Target, a ComF family protein from Clostridium: MKFCNSSYIIDKNGINFTVYCAAYYSSIIREMIIKLKYRKDFLCGEALAELMNKVLVKNKVQFDEIVYVPMTKYDFRKRGFNQSEFLALKISRMYDKPLKHYIRKTTQTKDQIGLTDEMRWNNLKGTFVFKPKEKIGNKVVLLIDDVFTTGATTFFCSKELIENGAKKVIVLTIAKSSI

Starting binder, a nanobody (VHH): QVQLQESGGGLVQAGGSLTLSCAVSGLADFIEANGWFRQAPGKEREFVAAIETSGGNTYYTDSVKGRFTISRDNAKNTVFLQMNSLKPEDTAVYYCAADFFFDIFLVAKRSFYHYWGQGTQVTVSS

Backbone model:
């Protein structure tokens, strides 16, 4: 099992965050994620959470609260379960740190979205919105997702958290997919 | 795991229309990205259109915008490509593609998709 290196993403507003990935996206890792995500194989989910914890331990990652990348209400009704929430709950229990529901994913349908990088980034604006009336109290937030690709989803989630009071966002995923 | 079967190809006159279908089976309910690519003789397989299953967002290469429409029937797990105002340069083998993940920056890239159909021939005569 190969570990990912940390990375930073800087946007036009100077927002950055640290990313940890437990593994590269191999056929075995993909199969385990698919089993958790689509067949609710909680043994695979436990094993994946243990891999993610090894990254936290190895890098001595410290955080105050845990958040996960949300899915739309439609997708949740269809699947009945969010795999990132499952993983976040396991880590929350391991570290006795609160799991927070700060972010909602909106449902939008847009036709003929442009393929330039600028058009793609603009399409993602407003996809994730901060829910609570109260700001985050200058906390270090651990953001959980299953797979890191280009980092667009995690960037917009992290942006919402930072703009609403998070001191720092640390992203943790099971796998990094290469282009 | 996931299997894709295209249909609806054929011979059509320039200016005509065709509808391509792609039946998706296996773990089809959880496909997050569907795409259509095409390959003309002697050319590389190129992106045509894609649809994000959640929310129904669509993406098109410039040469087909306004003429082609991608859609998905989630109940039947079938992806469609409505092709209108067909031109001889649209002649190609059309391939359906799918992946369990979606990324707006990768959706037009051939290498992003892990599952592919066998292709269906579209021939546009002048």

Numbering runs sequentially along each chain, without an antibody scheme. The nanobody's CDR1 sits by the target's helical Lys37, Tyr38 and Arg79, and CDR2 follows the target from Thr109 to Leu115. CDR3 reaches from the target's Tyr25 and Arg30, across a loop bearing Thr149 and Thr150, to the helix carrying Arg120. All structures and binding effects here are computed, not observed.

In the first round, phenylalanine 30 to tyrosine and serine 54 to lysine together make predicted binding weaker. In CDR1, Phe30 packs against the target's Tyr38 and Arg79, while Ser54 in CDR2 hydrogen-bonds to the target's Asp75. One replacement adds a hydroxyl and the other a long, charged chain, but the variant has no reliable pose to show which matters.

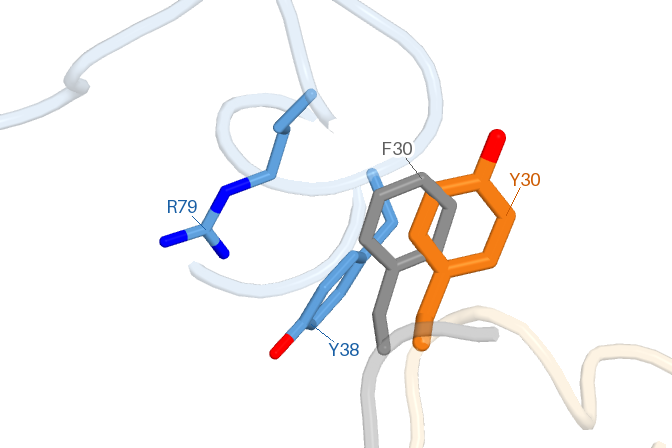
Phenylalanine 30 to tyrosine near the target's Tyr38 and Arg79, with the old side chain gray, the new one orange and target residues blue. Dashes in these pictures mark polar contacts in a single prediction; the text goes by what most predictions agree on, which may be fewer bonds.

Against the working design, phenylalanine 30 to glutamate alone likely loses on binding. A carboxylate might seem a good partner for the target's Arg79, but no convincing pose emerges. My inference is that this spot favors a nonpolar ring against the target's Tyr38.

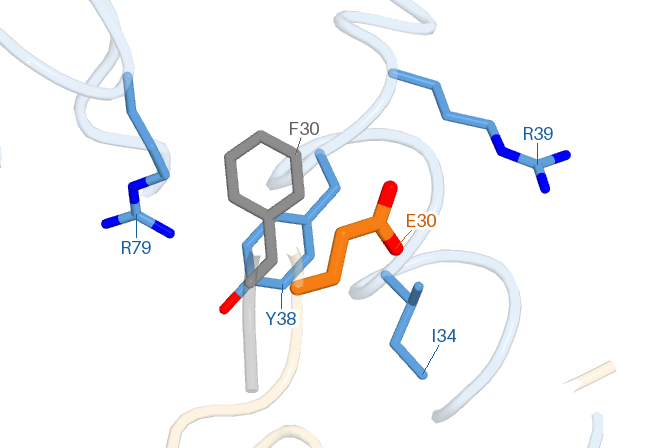
Phenylalanine 30 to glutamate, with the target's Ile34, Tyr38, Arg39 and Arg79.

For asparagine 57 to serine plus histidine 114 to glycine, we'd expect weaker binding. Asn57 in CDR2 hydrogen-bonds to the backbone of the target's Lys110 and rests on its Ile113, and His114 in CDR3 leans on the target's Arg30. Both replacements shorten the binder's reach, though the new arrangement is too uncertain to interpret.

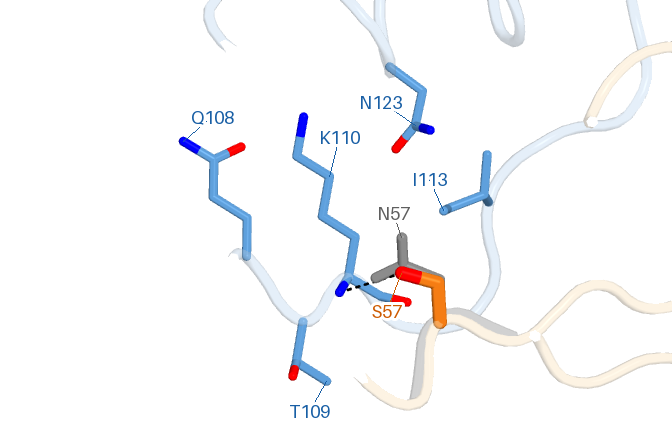
Asparagine 57 to serine, with the target's Gln108, Thr109, Lys110, Ile113 and Asn123.

Next come phenylalanine 105 to leucine and leucine 106 to tyrosine, both in CDR3, and predicted affinity is diminished. Phe105 nestles among the target's Asp117, Arg120, Trp121, Thr150 and Ala152, while Leu106 covers its Thr149, Thr150 and Ile179. Shrinking one and enlarging the other could spoil that fit, but there is no dependable pose to check.

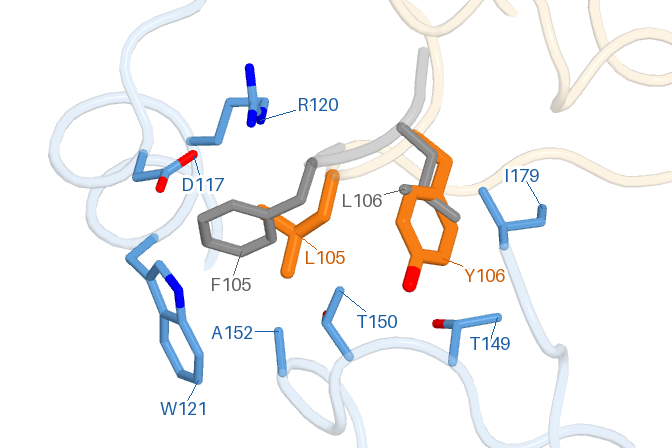
Phenylalanine 105 to leucine and leucine 106 to tyrosine, with target residues including Arg120, Trp121, Thr150 and Ile179.

Isoleucine 31 to serine with alanine 108 to serine sends predicted binding up. Ile31 in CDR1 has no steady contact, and Ser31 only grazes the target's Tyr38. In CDR3, Ala108 packs on the target's Leu115, whereas Ser108 hydrogen-bonds to its Arg120, and the binder's Phe105 loses touch with the target's Thr150. The new hydrogen bond is a plausible explanation, although neither serine is tried alone. Both enter the working design.

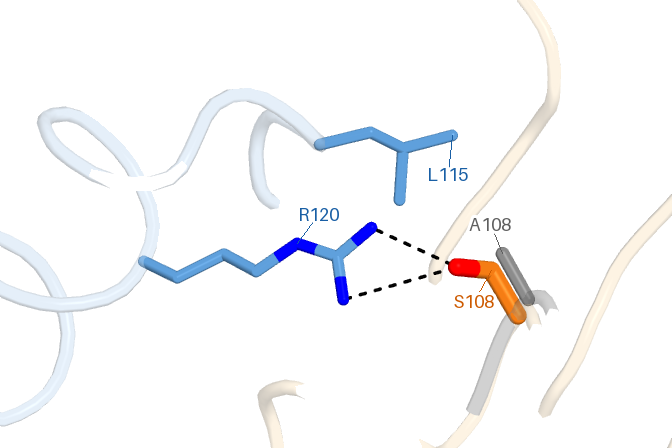
Alanine 108 to serine, with the target's Leu115 and Arg120.

With phenylalanine 100 to methionine in CDR3, the binder appears to match the working design. Both side chains pack on the target's Ile34 and Tyr38, while the backbone hydrogen bond moves from its Lys37 to Tyr38. Elsewhere, changes include a salt bridge gained between the binder's Asp99 and the target's Arg30, and packing lost between the binder's Leu27 and the target's Arg39. A ring seems unnecessary here, but Phe100 stays.

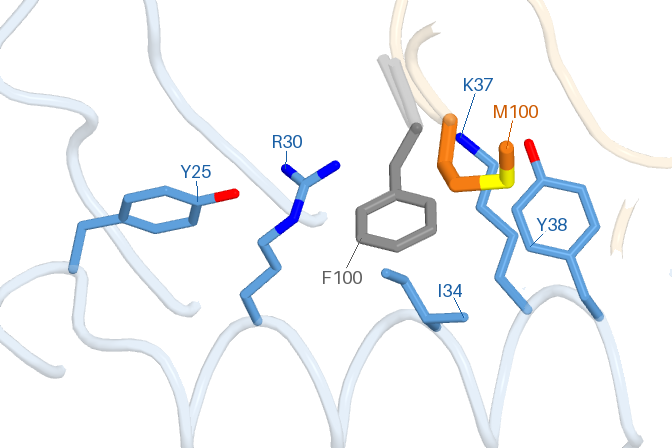
Phenylalanine 100 to methionine, with the target's Tyr25, Arg30, Ile34, Lys37 and Tyr38.

Lysine 109 to serine, also in CDR3, makes predicted binding stronger. Neither side chain steadily touches the target, so direct contacts don't explain it. The visible change is in CDR2, where hydrogen bonds to the target's Thr109, Lys110 and Asp111 side chain give way to bonds from the binder's Asn57 and Thr58 to the Asp111 backbone. Removing a positive charge may help at a site rich in arginine and lysine, but that is a guess. Ser109 is carried forward.

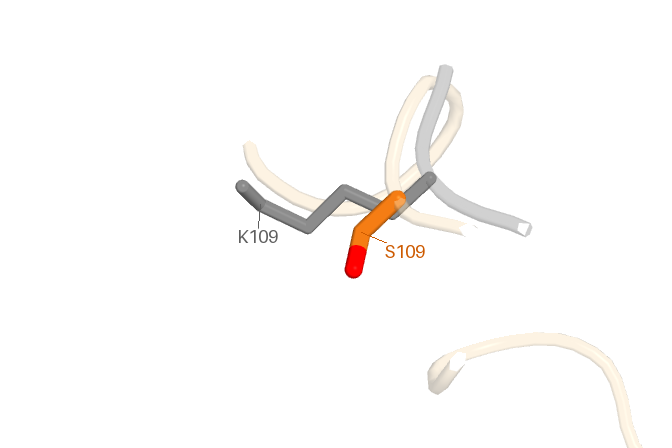
Lysine 109 to serine, with no target residue close enough to be drawn.

Leucine 27 to glycine with aspartate 103 to tyrosine likely loses to the working design by a wide margin. Leu27 in CDR1 lies on the target's Tyr38 and Arg39. Asp103 in CDR3 hydrogen-bonds to the target's Thr149 and Thr150, including the Thr150 backbone. A compact carboxylate suits such a cluster of donors, and a bulky phenol could hardly copy it, though the variant cannot be placed with confidence.

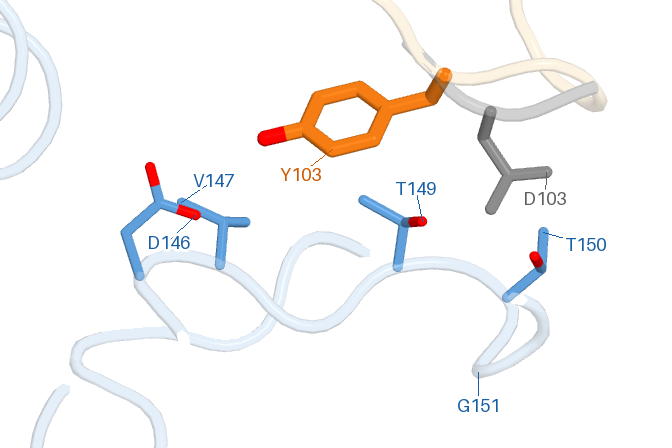
Aspartate 103 to tyrosine, with the target's Asp146, Val147, Thr149, Thr150 and Gly151.

For leucine 27 to aspartate, we'd expect binding on par with the working design's. The packing on the target's Tyr38 and Arg39 dwindles to a brush with Arg39. That suggests Leu27's contacts are dispensable and points toward position 103 in the previous round, although glycine could have its own cost. Leu27 remains.

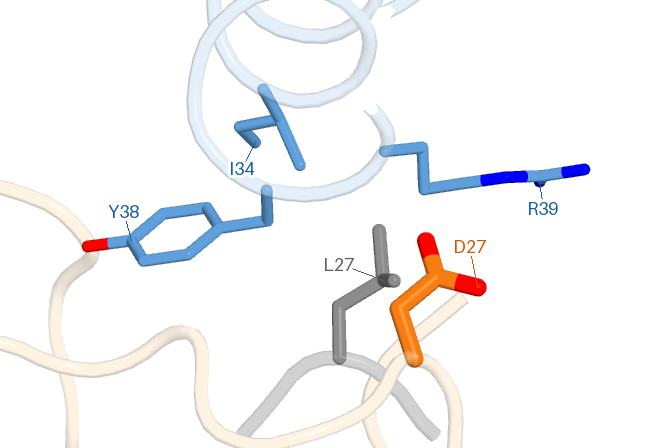
Leucine 27 to aspartate, with the target's Ile34, Tyr38 and Arg39.

Serine 54 to threonine plus asparagine 57 to tyrosine leaves predicted affinity sharply diminished. Ser54 bonds to the target's Asp75, and Asn57 now bonds to its Asp111 backbone while resting on Ile113. Extra bulk could crowd this part of CDR2, but without a trustworthy pose neither replacement can be singled out.

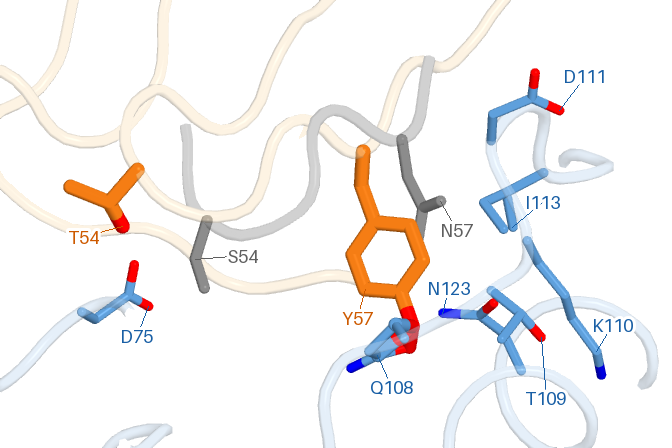
Serine 54 to threonine and asparagine 57 to tyrosine, with target residues including Asp75, Lys110, Asp111 and Ile113.

Glycine 55 to serine and tyrosine 59 to tryptophan, both in CDR2, leave predicted binding flat. Ser55 packs on the target's Gln108, which glycine only skims, and Trp59 covers the target's Ile113 and Leu115 as tyrosine does. Meanwhile the binder's Ser54 lets go of Asp75, and its His114 leaves the target's Tyr25. The hydrophobic patch seems to accept either ring, and neither replacement is kept.

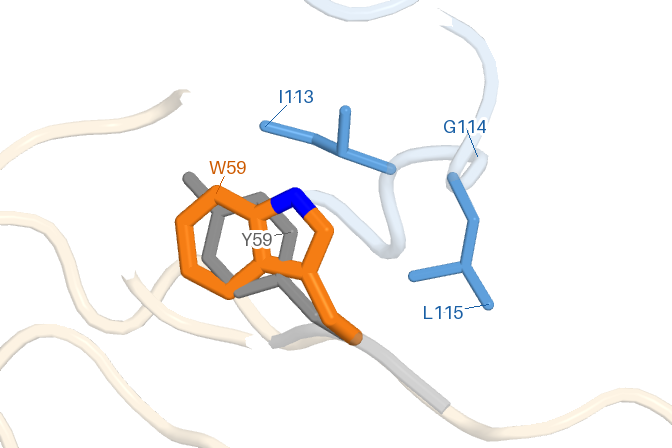
Tyrosine 59 to tryptophan, with the target's Ile113, Gly114 and Leu115.

With phenylalanine 100 to tyrosine and leucine 106 to asparagine, the binder appears to underperform the working design. Tyr100 keeps the packing on the target's Ile34 and adds Tyr38. Asn106 still reaches the target's Ile179 but leaves Thr149 and Thr150, and the binder's Asp103 loses its hydrogen bonds to Thr150. The binder's Phe101 also shifts from the target's Val147 toward Arg30 and Ile34. I suspect the loosened hold on the threonine loop, though either replacement could cause it.

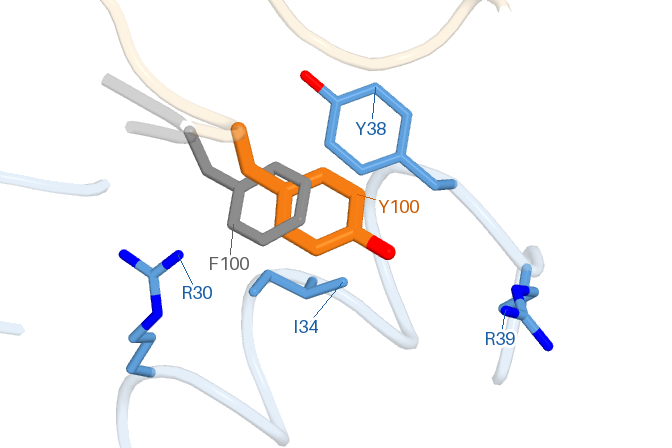
Phenylalanine 100 to tyrosine, with the target's Arg30, Ile34, Tyr38 and Arg39.

Phenylalanine 100 to valine with phenylalanine 101 to leucine makes predicted binding stronger. Val100 keeps the target's Ile34 and adds Arg30, giving up a backbone hydrogen bond to Lys37. Leu101 holds the target's Tyr25 and Val147 but no longer reaches Ile33. The binder's His114 also gains a hydrogen bond to Arg30. Smaller aliphatic side chains may let CDR3 settle better against this helix, though the credit belongs to the pair. Both join the working design.

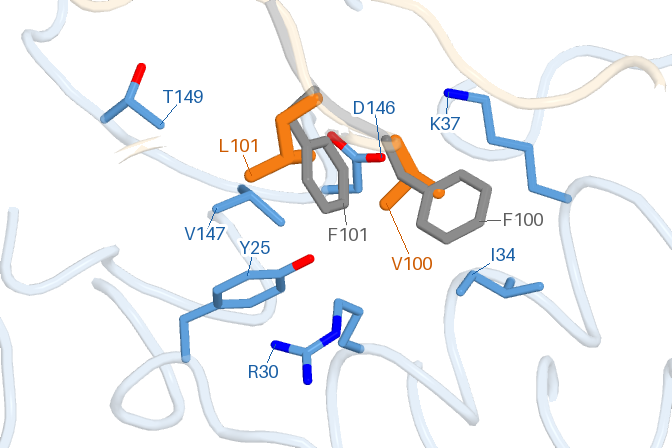
Phenylalanine 100 to valine and phenylalanine 101 to leucine, with target residues including Tyr25, Arg30, Ile34 and Val147.

Against that working design, phenylalanine 30 to tyrosine plus aspartate 103 to glutamate likely loses on binding. Tyr30 packs on the target's Tyr38 and Arg79, but lacks Phe30's Ile34 contact and backbone hydrogen bond to Tyr38. Glu103 still hydrogen-bonds to both target threonines, yet loses the Thr150 backbone bond and the packing on Thr149. The binder's Phe112 also leaves the target's Ile179. Both conservative replacements give something up, so either could be responsible.

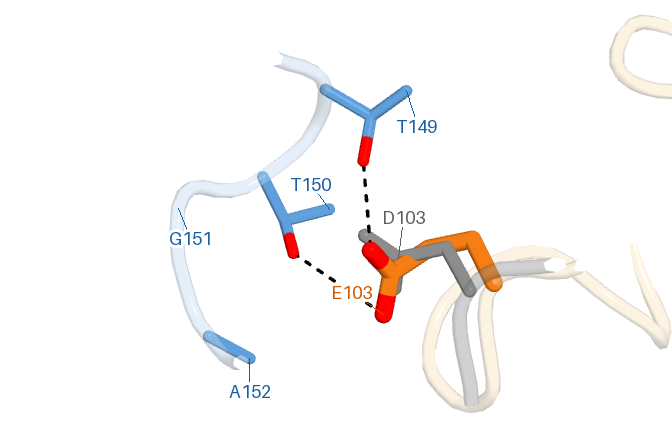
Aspartate 103 to glutamate, with the target's Thr149, Thr150, Gly151 and Ala152.

For histidine 114 to aspartate, we'd expect much weaker binding. His114 packs on the target's Tyr25 and Arg30 and hydrogen-bonds to Arg30. Asp114 makes no steady contact, the pose shifts, and the binder's Phe112 comes off the target's Ile179. Together with the earlier glycine variant, this suggests that the ring's packing matters and that a negative charge near arginine is no substitute.

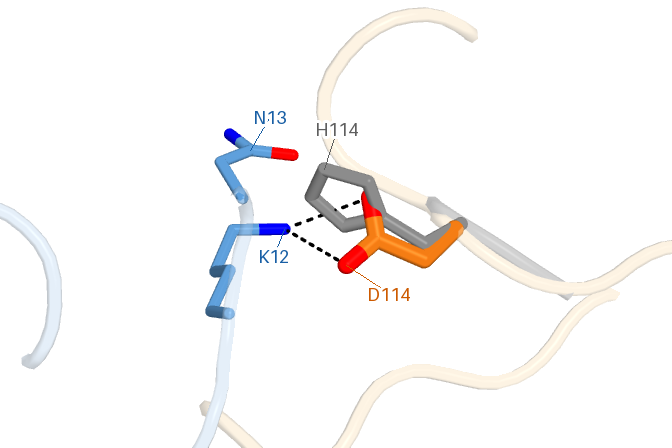
Histidine 114 to aspartate, with the old binder laid onto the new pose and the target's Lys12 and Asn13 drawn.

The best design overall carries Ser31, Val100, Leu101, Ser108 and Ser109. It is predicted to bind far better than the start, with moderate confidence in the modelled interface.

Final sequence: QVQLQESGGGLVQAGGSLTLSCAVSGLADFSEANGWFRQAPGKEREFVAAIETSGGNTYYTDSVKGRFTISRDNAKNTVFLQMNSLKPEDTAVYYCAADVLFDIFLVSSRSFYHYWGQGTQVTVSS

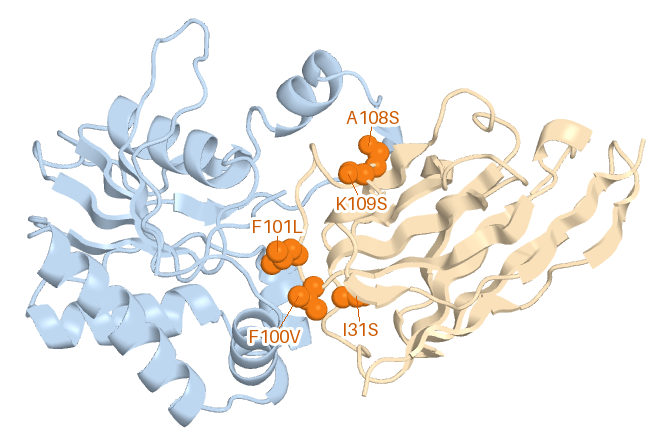
The whole final complex, with the target pale blue, the binder pale orange and side chains that differ from the start as orange spheres.

For this target, the predictions favor a CDR3 with Asp103 against the threonine loop, Phe105 beside the target's Arg120 and Trp121, and a nonpolar Leu106 over its Thr150 and Ile179, though these positions were only changed in pairs. They also favor modest aliphatic side chains at binder positions 100 and 101, serines at 31 and 108 together, serine over lysine at 109, and histidine at 114 against the target's Tyr25 and Arg30.

Outside CDR3, they favor Phe30 on the target's Tyr38 and the original Ser54 and Asn57, beside Thr58's backbone pairing with the target. The binder's Glu32 salt bridges to the target's Lys37 and Arg79 appear in both the starting and final designs but are untested. Positions 27, 55 and 59 look more forgiving. The clearest thing to avoid is trading the ring at 30 or 114 for an acid just because an arginine is nearby. Extra bulk at 54, 57 or 103, and a larger or polar side chain at 106, also look risky.